Scientist: The target is a META domain-containing protein from Brevibacterium, with this sequence: MADPTPQVQGRWNAQDPANAFLSFGDLVPEGESRPFTNPGEGQLSGSDGCNGVGGSYRPDGDTATIRRGPSTLRACPGVDTWLRGAAKVRVDGDTLHVFNSRDEEIGTLTRAHDA

The starting design is an 82-residue minibinder: MSEELRKLLEEVIEKAKNVKTEEEVFELMTDVLEKLAGIVENSEEDQKRFLRELYKRSENPLMKAFLRWFFKTQGHEDILNQ

Folding the sequences together gives this model.
């Protein structure tokens, strides 16, 4: 079976804070070994506007579950770091719906397009 | 670097010698990052300096791989651009 590109793949930006984002990388192919990312998963990078949001993700159709790695723990007064809670996402066109570990929607991101 | 930070750095370098799995690295670094935040408060520069020194002094390939992965995924790629 062909391994289609995950619908979540690419970069998704928040409107607030403006520097918050998630970026979903390529899936690890069968037969390859990559540090800290299992086969069938991809690398997740990002920021909640203050601290990193990094780890890996496992796609399933128009959704993906996130497995978080460690992050720095700075406090940034005045920054709404809602993206820190990200545990699952769902694609809807150019909108990415973000859910916490309790399956509650906590915000949305917008697909970044190549200029 | 403060004496507290130097003690933490030496402790982590010693513990890192025995780390053998990716899960063990995650567990160690979760603890380290919590302790680091308690010592340097909100100084991003002090946190980056500590992590850079840890990268330089660690001889365990798994720890070095973690720190490269960490800098890349956490928005600290500037440490890797040297």
């Amino acid at each position: 079976m062909a391994d289609p590109t995950p619908q979540v793949q690419g970069r998704w930006n928040a409107q607030d804070p403006a520097n918050a984002f998630l970026s979903f990388g390529d899936l690890v192919p069968e037969g390859e070994s990559r540090p800290f990312t299992n086969p069938g998963e991809g690398q997740l990078s990002g920021s909640d506007g203050c601290n990193g949001v990094g780890g890996s993700y496992r796609p399933d159709g128009d959704t993906a579950t996130i497995r978080r790695g460690p992050s720095t723990l700075r406090a940034c007064p005045g920054v709404d770091t809602w993206l820190r809670g990200a545990a699952k996402v769902r694609v809807d066109g150019d909108t990415l719906h973000v859910f916490n570990s309790r399956d509650e929607e906590i915000g949305t991101l917008t697909r970044a397009h190549d200029a | 670097m403060s004496e507290e930070l130097r003690k933490l750095l030496e402790e982590v370098i010693e513990k890192a010698k025995n780390v053998k799995t990716e899960e063990e690295v995650f567990e160690l670094m979760t603890d380290v990052l919590e302790k680091l935040a308690g010592i340097v408060e909100n100084s991003e520069e002090d946190q980056k300096r500590f992590l850079r020194e840890l990268y330089k002094r660690s001889e365990n390939p798994l720890m070095k791989a973690f720190l490269r992965w960490f800098f890349k995924t956490q928005g600290h790629e500037d440490i890797l651009n040297q």

Where do they meet?

Colleague: Mostly on the target's loops, around F36, G52 to G55 and G69 to A75, with some contact on the strand from Q43 to G46. The binder uses mainly helices 2 and 4, while helix 3 and the loop before it reach target R74 and A75. All structures and binding effects here are computed, with no experimental measurement behind them.

Scientist: What happens with K72R+Q74N in the binder?

Colleague: Both sit in helix 4. K72 grazes target Q43 and S45, while Q74 rests against target G52 and S71 and hydrogen-bonds to the backbone of P70. Predicted affinity is about unchanged, so the starting design remains the parent sequence, the one each mutant is built on and compared with. Arginine stays as peripheral as lysine. The shorter asparagine keeps only target G52, and binder T73 gains contact with target G54.

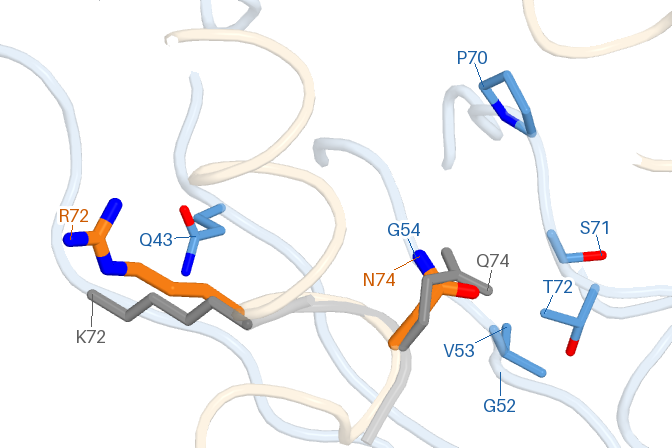
K72R+Q74N near target Q43, G52, P70 and S71, with old side chains in gray, new ones in orange and target residues in blue. The close-ups each come from a single predicted structure, whose polar contacts are dashed; a bond that most other predictions lack is treated as absent in the text.

Scientist: And Q74N alone, replacing the glutamine that reaches target G52, S71 and P70?

Colleague: Again, predicted affinity holds steady. Asparagine gives up target S71 and the hydrogen bond to P70, while binder W69 picks up target P70. That may compensate, or the glutamine may contribute little in this parent sequence.

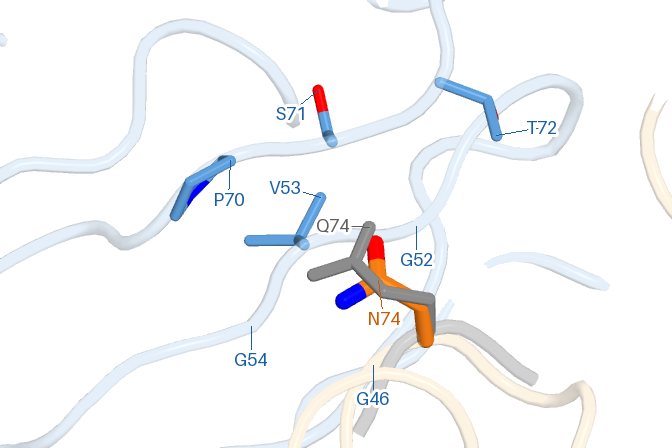
Q74N beside target G52, P70 and S71.

Scientist: What about F70H+T73F, in the same helix?

Colleague: F70 lies along target P70, S71 and T72. T73 touches target Q43 and S45, and its backbone hydrogen-bonds to that of target G46. This mutant decreases predicted affinity. Histidine trades the packing for a hydrogen bond to the target P70 backbone, and F73 meets target S45, G54 and G55 without the G46 bond. Either lost nonpolar contact or lost backbone pairing could be responsible.

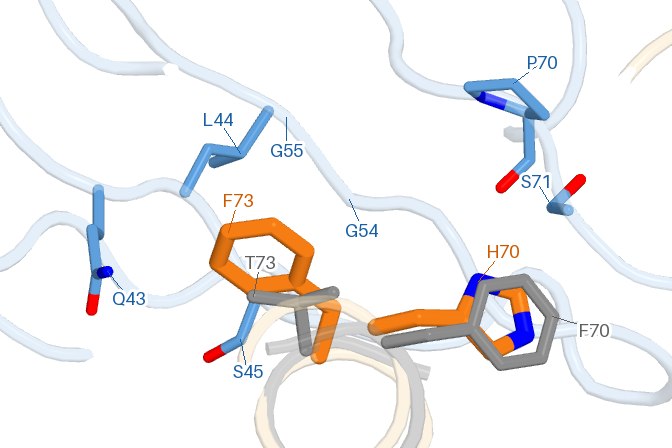
F70H+T73F with target S45, G54, G55, P70 and S71.

Scientist: How does N42W+Q47Y fare?

Colleague: The binder's loop residue N42 touches target A75 and hydrogen-bonds to its backbone, and Q47 in helix 3 contacts target R74. There is no appreciable change in predicted affinity. Tryptophan covers target A75 and P77 without the hydrogen bond, and tyrosine meets target T72 instead. Binder E44 and F70 lose target R74 and T72, respectively, so gains and losses may cancel.

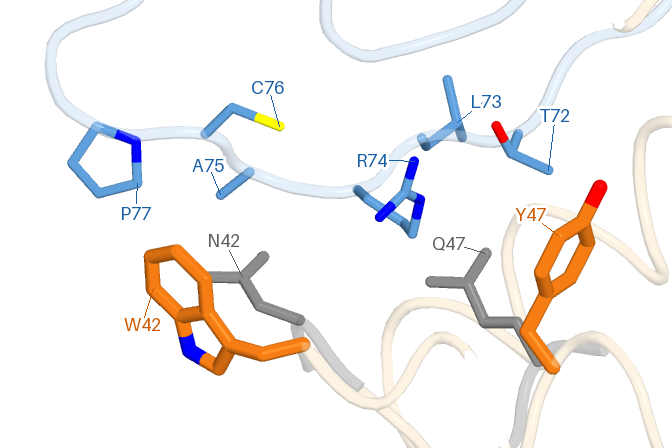
N42W+Q47Y along the target loop from T72 to P77.

Scientist: Suppose Q74N is paired with a helix 2 substitution, as F26M+Q74N?

Colleague: F26 sits against target F36, G69 and P70, and Q74 against target G52, S71 and P70. Predicted affinity stays about level. Methionine retains only target F36 and asparagine only G52. Binder W69 gains target P70 and binder T73 gains target G54, which perhaps offsets the losses.

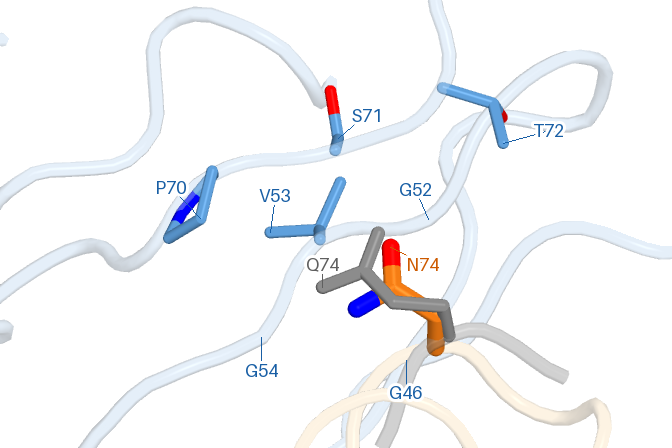
The Q74N substitution near target G52, G54, P70 and S71.

Scientist: What do the aspartates of E34D+K72D do?

Colleague: E34 in helix 2 leans on target L73, and K72 brushes target Q43 and S45. The mutant leaves predicted affinity much as it was. D34 still reaches target L73, and D72 skims S45. Tolerance of a charge reversal suggests that binder position 72 matters little to this interface.

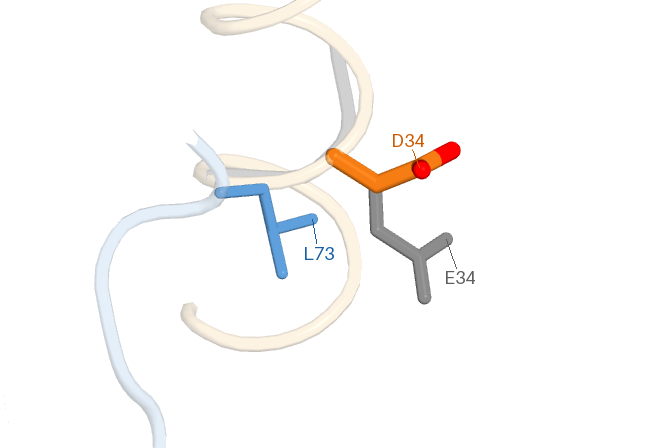
E34D next to target L73.

Scientist: And E22R+Q74S?

Colleague: E22 in helix 2 touches target F36 and hydrogen-bonds to its backbone, while Q74 spans target G52, S71 and P70. Predicted affinity decreases. Arginine contacts target P35 and F36, hydrogen-bonding to the P35 backbone and to N38. Serine hardly reaches target G46 and G52, and binder T73 loses target S45. Serine may be too short for this space, but its effect cannot be separated from the arginine's.

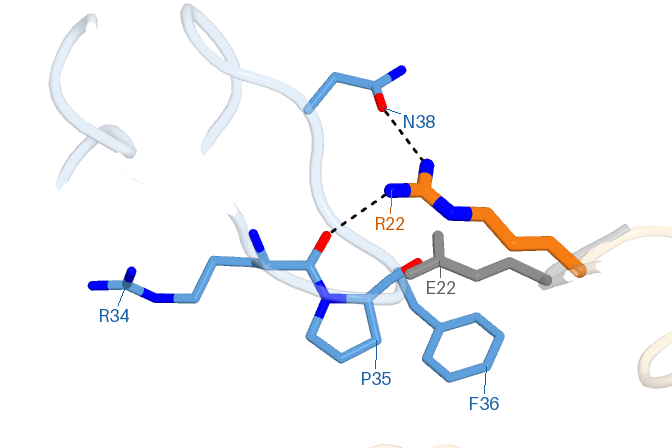
E22R with target R34, P35, F36 and N38.

Scientist: What comes of F26M+N42D?

Colleague: F26 contacts target F36, G69 and P70, and N42 holds target A75 through packing and a hydrogen bond. Predicted affinity increases, and this mutant becomes the parent sequence. Methionine touches target F36 and P70. Aspartate stays against target A75 without the hydrogen bond, but neighbouring binder E41 now pairs backbone to backbone with A75. Binder W69 gains target P70, binder T73 exchanges target S45 for G54, and binder F70 loses target T72. The interface seems to settle differently as a whole, and neither substitution can take the credit alone.

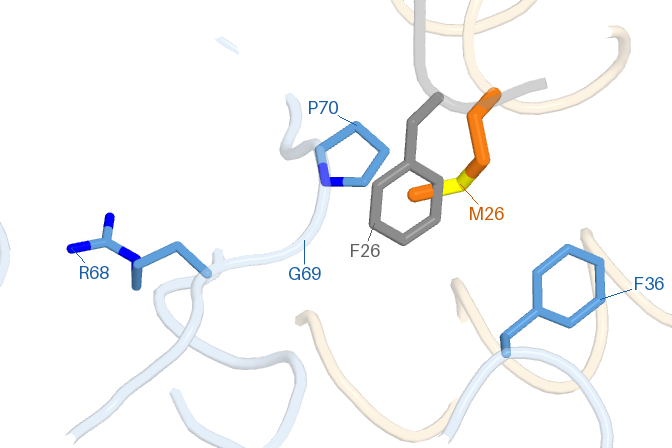
F26M among target F36, R68, G69 and P70.

Scientist: From that parent sequence, what does E41G+Q74H do?

Colleague: E41 makes the backbone bond to target A75. Q74 now nestles among target G52, G54, P70 and S71, hydrogen-bonding to the backbones of V53, G54 and P70. The result is a decrease in predicted affinity. Glycine preserves the backbone bond, but histidine loses the bond to target V53 and the packing against P70. Binder W69 and F70 also lose target P70. A rigid ring may fit here less well than a flexible amide, though glycine could also loosen the binder's loop.

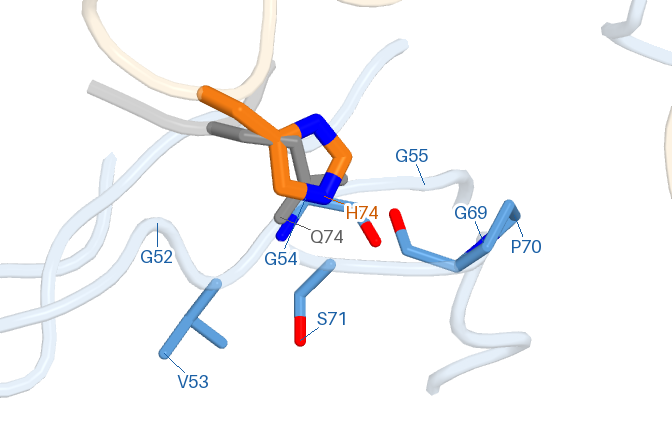
Q74H with target G52, V53, G54, P70 and S71.

Scientist: What if two side chains are shortened, in E22D+Q47S?

Colleague: E22 contacts target F36 and its backbone, and Q47 now lies against target T72 and R74. Predicted affinity decreases sharply. Aspartate keeps the same interactions with target F36, whereas serine has no lasting contact with the target. Binder Q74 also loses its bond to target V53 and its packing on P70. The lost reach at binder position 47 is the likelier cause, although it is not isolated.

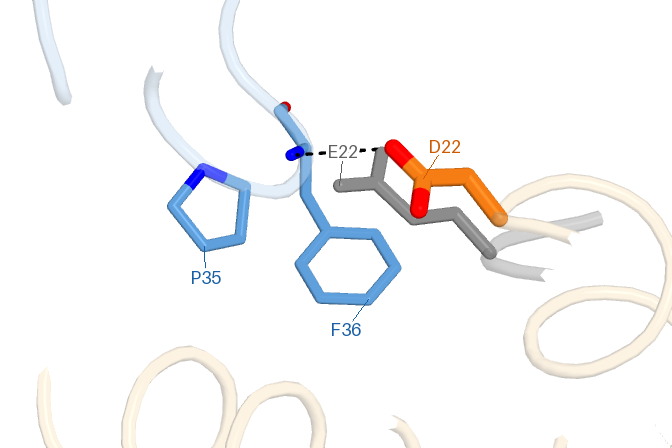
E22D beside target P35 and F36.

Scientist: How about A65E?

Colleague: A65, in helix 4, only just reaches target F36. With glutamate, predicted affinity increases, so A65E joins the parent sequence. The longer side chain lies against both target P35 and F36. No salt bridge appears, so the benefit probably comes from its methylene groups covering those rings while the carboxylate can stay in water.

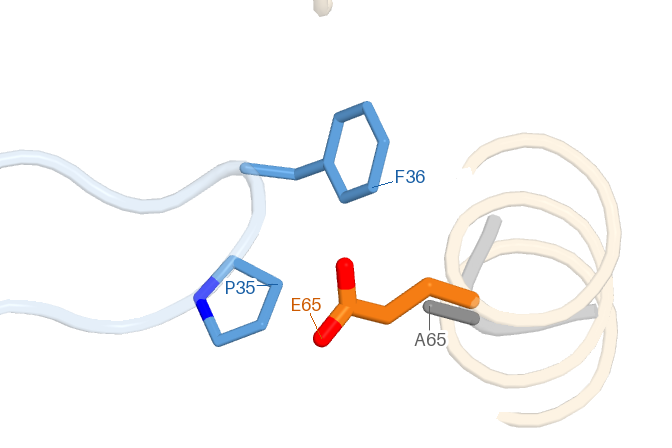
A65E with target P35 and F36.

Scientist: What does Q74N do in this background?

Colleague: Here Q74 hydrogen-bonds to the backbones of target V53, G54 and P70, and also touches G52 and S71. Predicted affinity decreases. Asparagine keeps only target G52, and binder T73 loses target G54. The same substitution is neutral in the starting design, where glutamine is less engaged. Its extra methylene seems to matter once the amide bridges the two target loops.

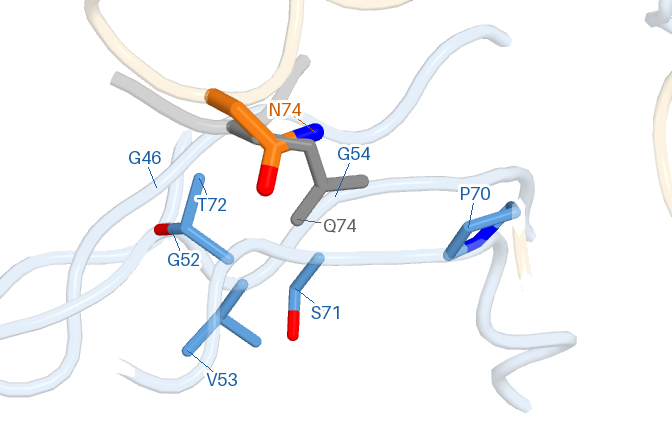
Q74N near target G52, V53, G54 and P70.

Scientist: And E41G+K72R?

Colleague: E41 bonds through its backbone to target A75, and K72 lightly touches target Q43 and S45. Predicted affinity is essentially the same, and so are those contacts. A backbone hydrogen bond needs no particular side chain, which probably explains why glycine is tolerated. It also points to histidine as the likelier problem in E41G+Q74H.

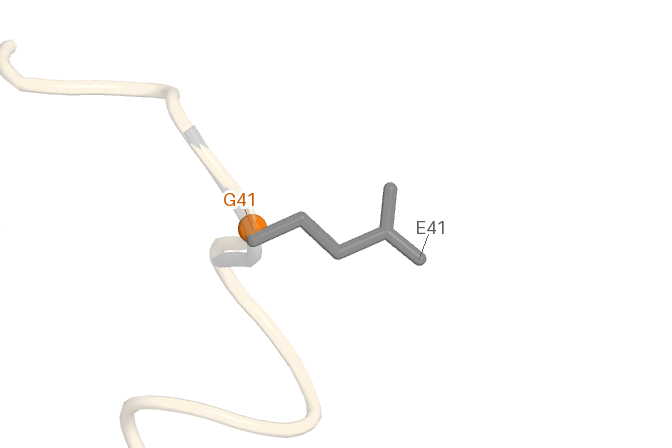
E41G, with no target residue near enough to be drawn.

Scientist: What about D78E, in helix 5?

Colleague: D78 has no persistent contact with the target. The substitution makes no real difference to predicted affinity. Glutamate finds no partner either, so the same charge on a longer side chain apparently leaves the interface undisturbed.

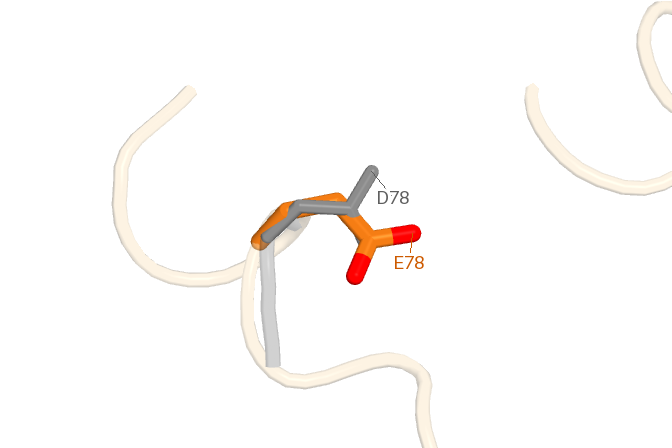
D78E, with no target residue within drawing range.

Scientist: How does H76Y turn out?

Colleague: H76, also in helix 5, grazes target T72. Tyrosine decreases predicted affinity. It makes fuller contact with target T72, and binder E44 forms a salt bridge with target R74, but binder Q74 loses its packing against target P70. The larger ring may disturb the glutamine's seating, though the contacts do not clearly explain the result.

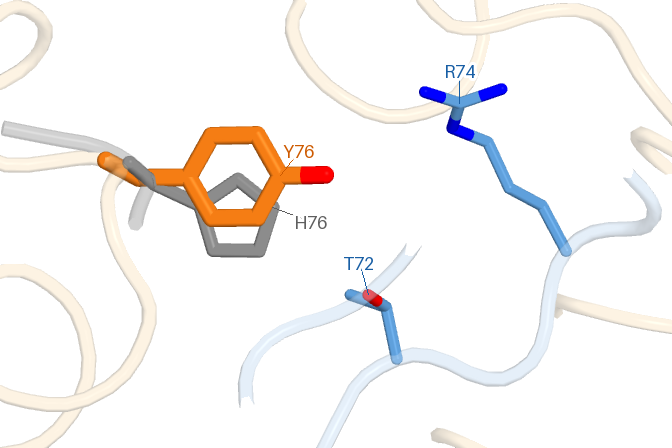
H76Y beside target T72 and R74.

Scientist: What happens with T73I?

Colleague: In this parent sequence, T73 touches target Q43, L44 and G54, and its backbone hydrogen-bonds to those of G46 and G54. A decrease in predicted affinity follows. Isoleucine spreads to target G55 and G69 and keeps the G46 bond, but loses L44 and the G54 bond. Binder Q74 switches a hydrogen bond from target V53 to G52, and binder L33 and W69 lose target P70 and G55, respectively. Extra bulk probably hinders close approach to this glycine-rich surface, which would also fit the mutant containing T73F.

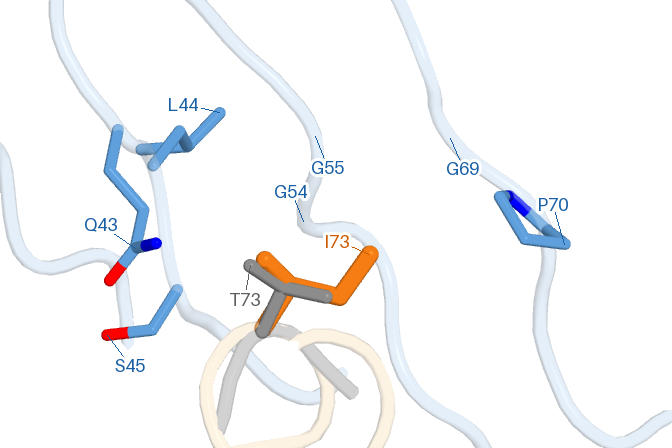
T73I among target Q43, L44, G54, G55 and G69.

Scientist: And E44L?

Colleague: Binder E44, in helix 3, lies against target R74. Predicted affinity shows a large decrease. Leucine still touches that arginine, but binder Q47 loses target T72 and binder Q74 loses its packing on target P70. Leucine cannot complement the arginine's positive charge, so lost electrostatic attraction is a plausible cause, even though the parent sequence shows no salt bridge there.

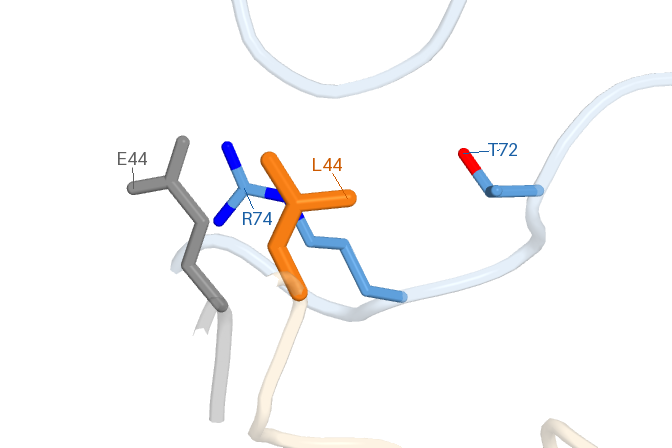
E44L with target T72 and R74.

Scientist: What does M26V do?

Colleague: M26 contacts target F36 and P70. Predicted affinity remains comparable, and methionine stays in the parent sequence. Valine reaches both target residues, suggesting that a smaller nonpolar side chain is enough for this patch.

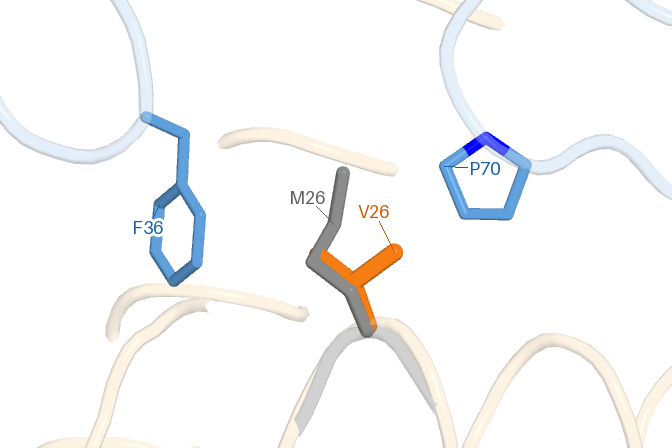
M26V near target F36 and P70.

Scientist: How about D42E?

Colleague: D42 rests on target A75. Little changes in predicted affinity, so aspartate is kept. Glutamate adds contact with target P77 and a backbone hydrogen bond with R74, and binder E44 forms a salt bridge with that arginine. The contacts do not explain why these additions bring no gain.

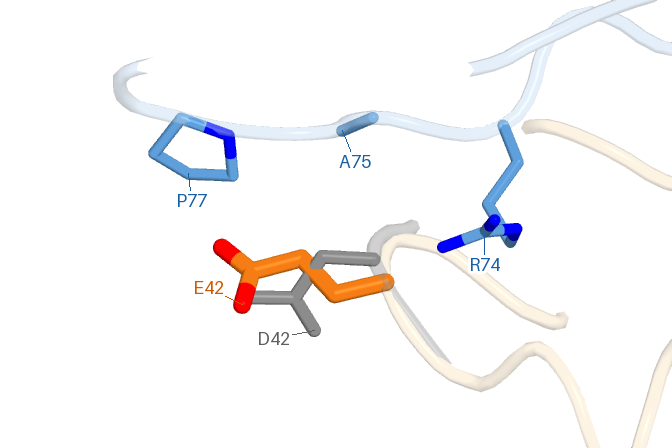
D42E beside target R74, A75 and P77.

Scientist: Which design comes out best overall?

Colleague: The one carrying F26M+N42D+A65E. Its predicted affinity is greatly increased over the starting design, and its interface is modelled with confidence. Its sequence is: MSEELRKLLEEVIEKAKNVKTEEEVMELMTDVLEKLAGIVEDSEEDQKRFLRELYKRSENPLMKEFLRWFFKTQGHEDILNQ

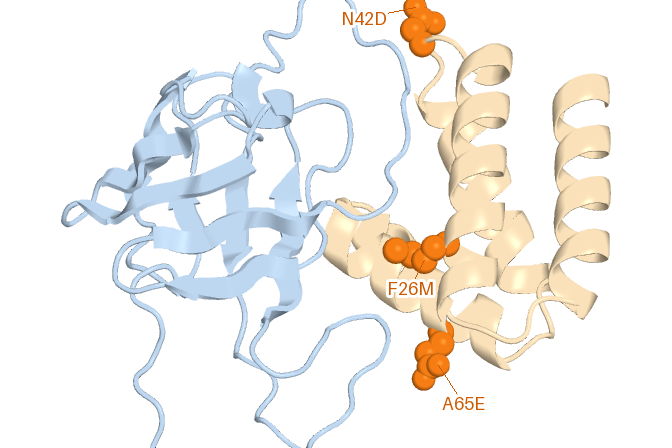
The whole final complex, with the target in pale blue, the binder in pale orange and the side chains of F26M+N42D+A65E as orange spheres.

Scientist: So what does this target want from a binder?

Colleague: The predictions favor nonpolar cover over target P35, F36 and P70. Binder M26, L33, F66, W69 and F70 supply much of it, with valine also acceptable at 26. Glutamate at binder position 65 extends that cover beyond alanine's reach, and binder E22 hydrogen-bonds to the target F36 backbone.

Against the target's exposed backbone at G46, V53, G54 and P70, they favor a compact threonine at binder position 73 and a glutamine at 74, long enough to bridge the loops. Near target R74, they favor an acidic residue at binder position 44 and probably a side chain with glutamine's reach at 47. Binder positions 34, 41, 42, 72 and 78 look more permissive.

The changes to avoid, by these predictions, are leucine in place of the acid at binder position 44, added bulk at 73 or 76, and shortening a fully engaged Q74. The pairs E22D+Q47S, E22R+Q74S, F70H+T73F and E41G+Q74H are also disfavored. An added contact does not by itself increase predicted affinity, particularly when the fit around binder T73 and Q74 shifts along with it.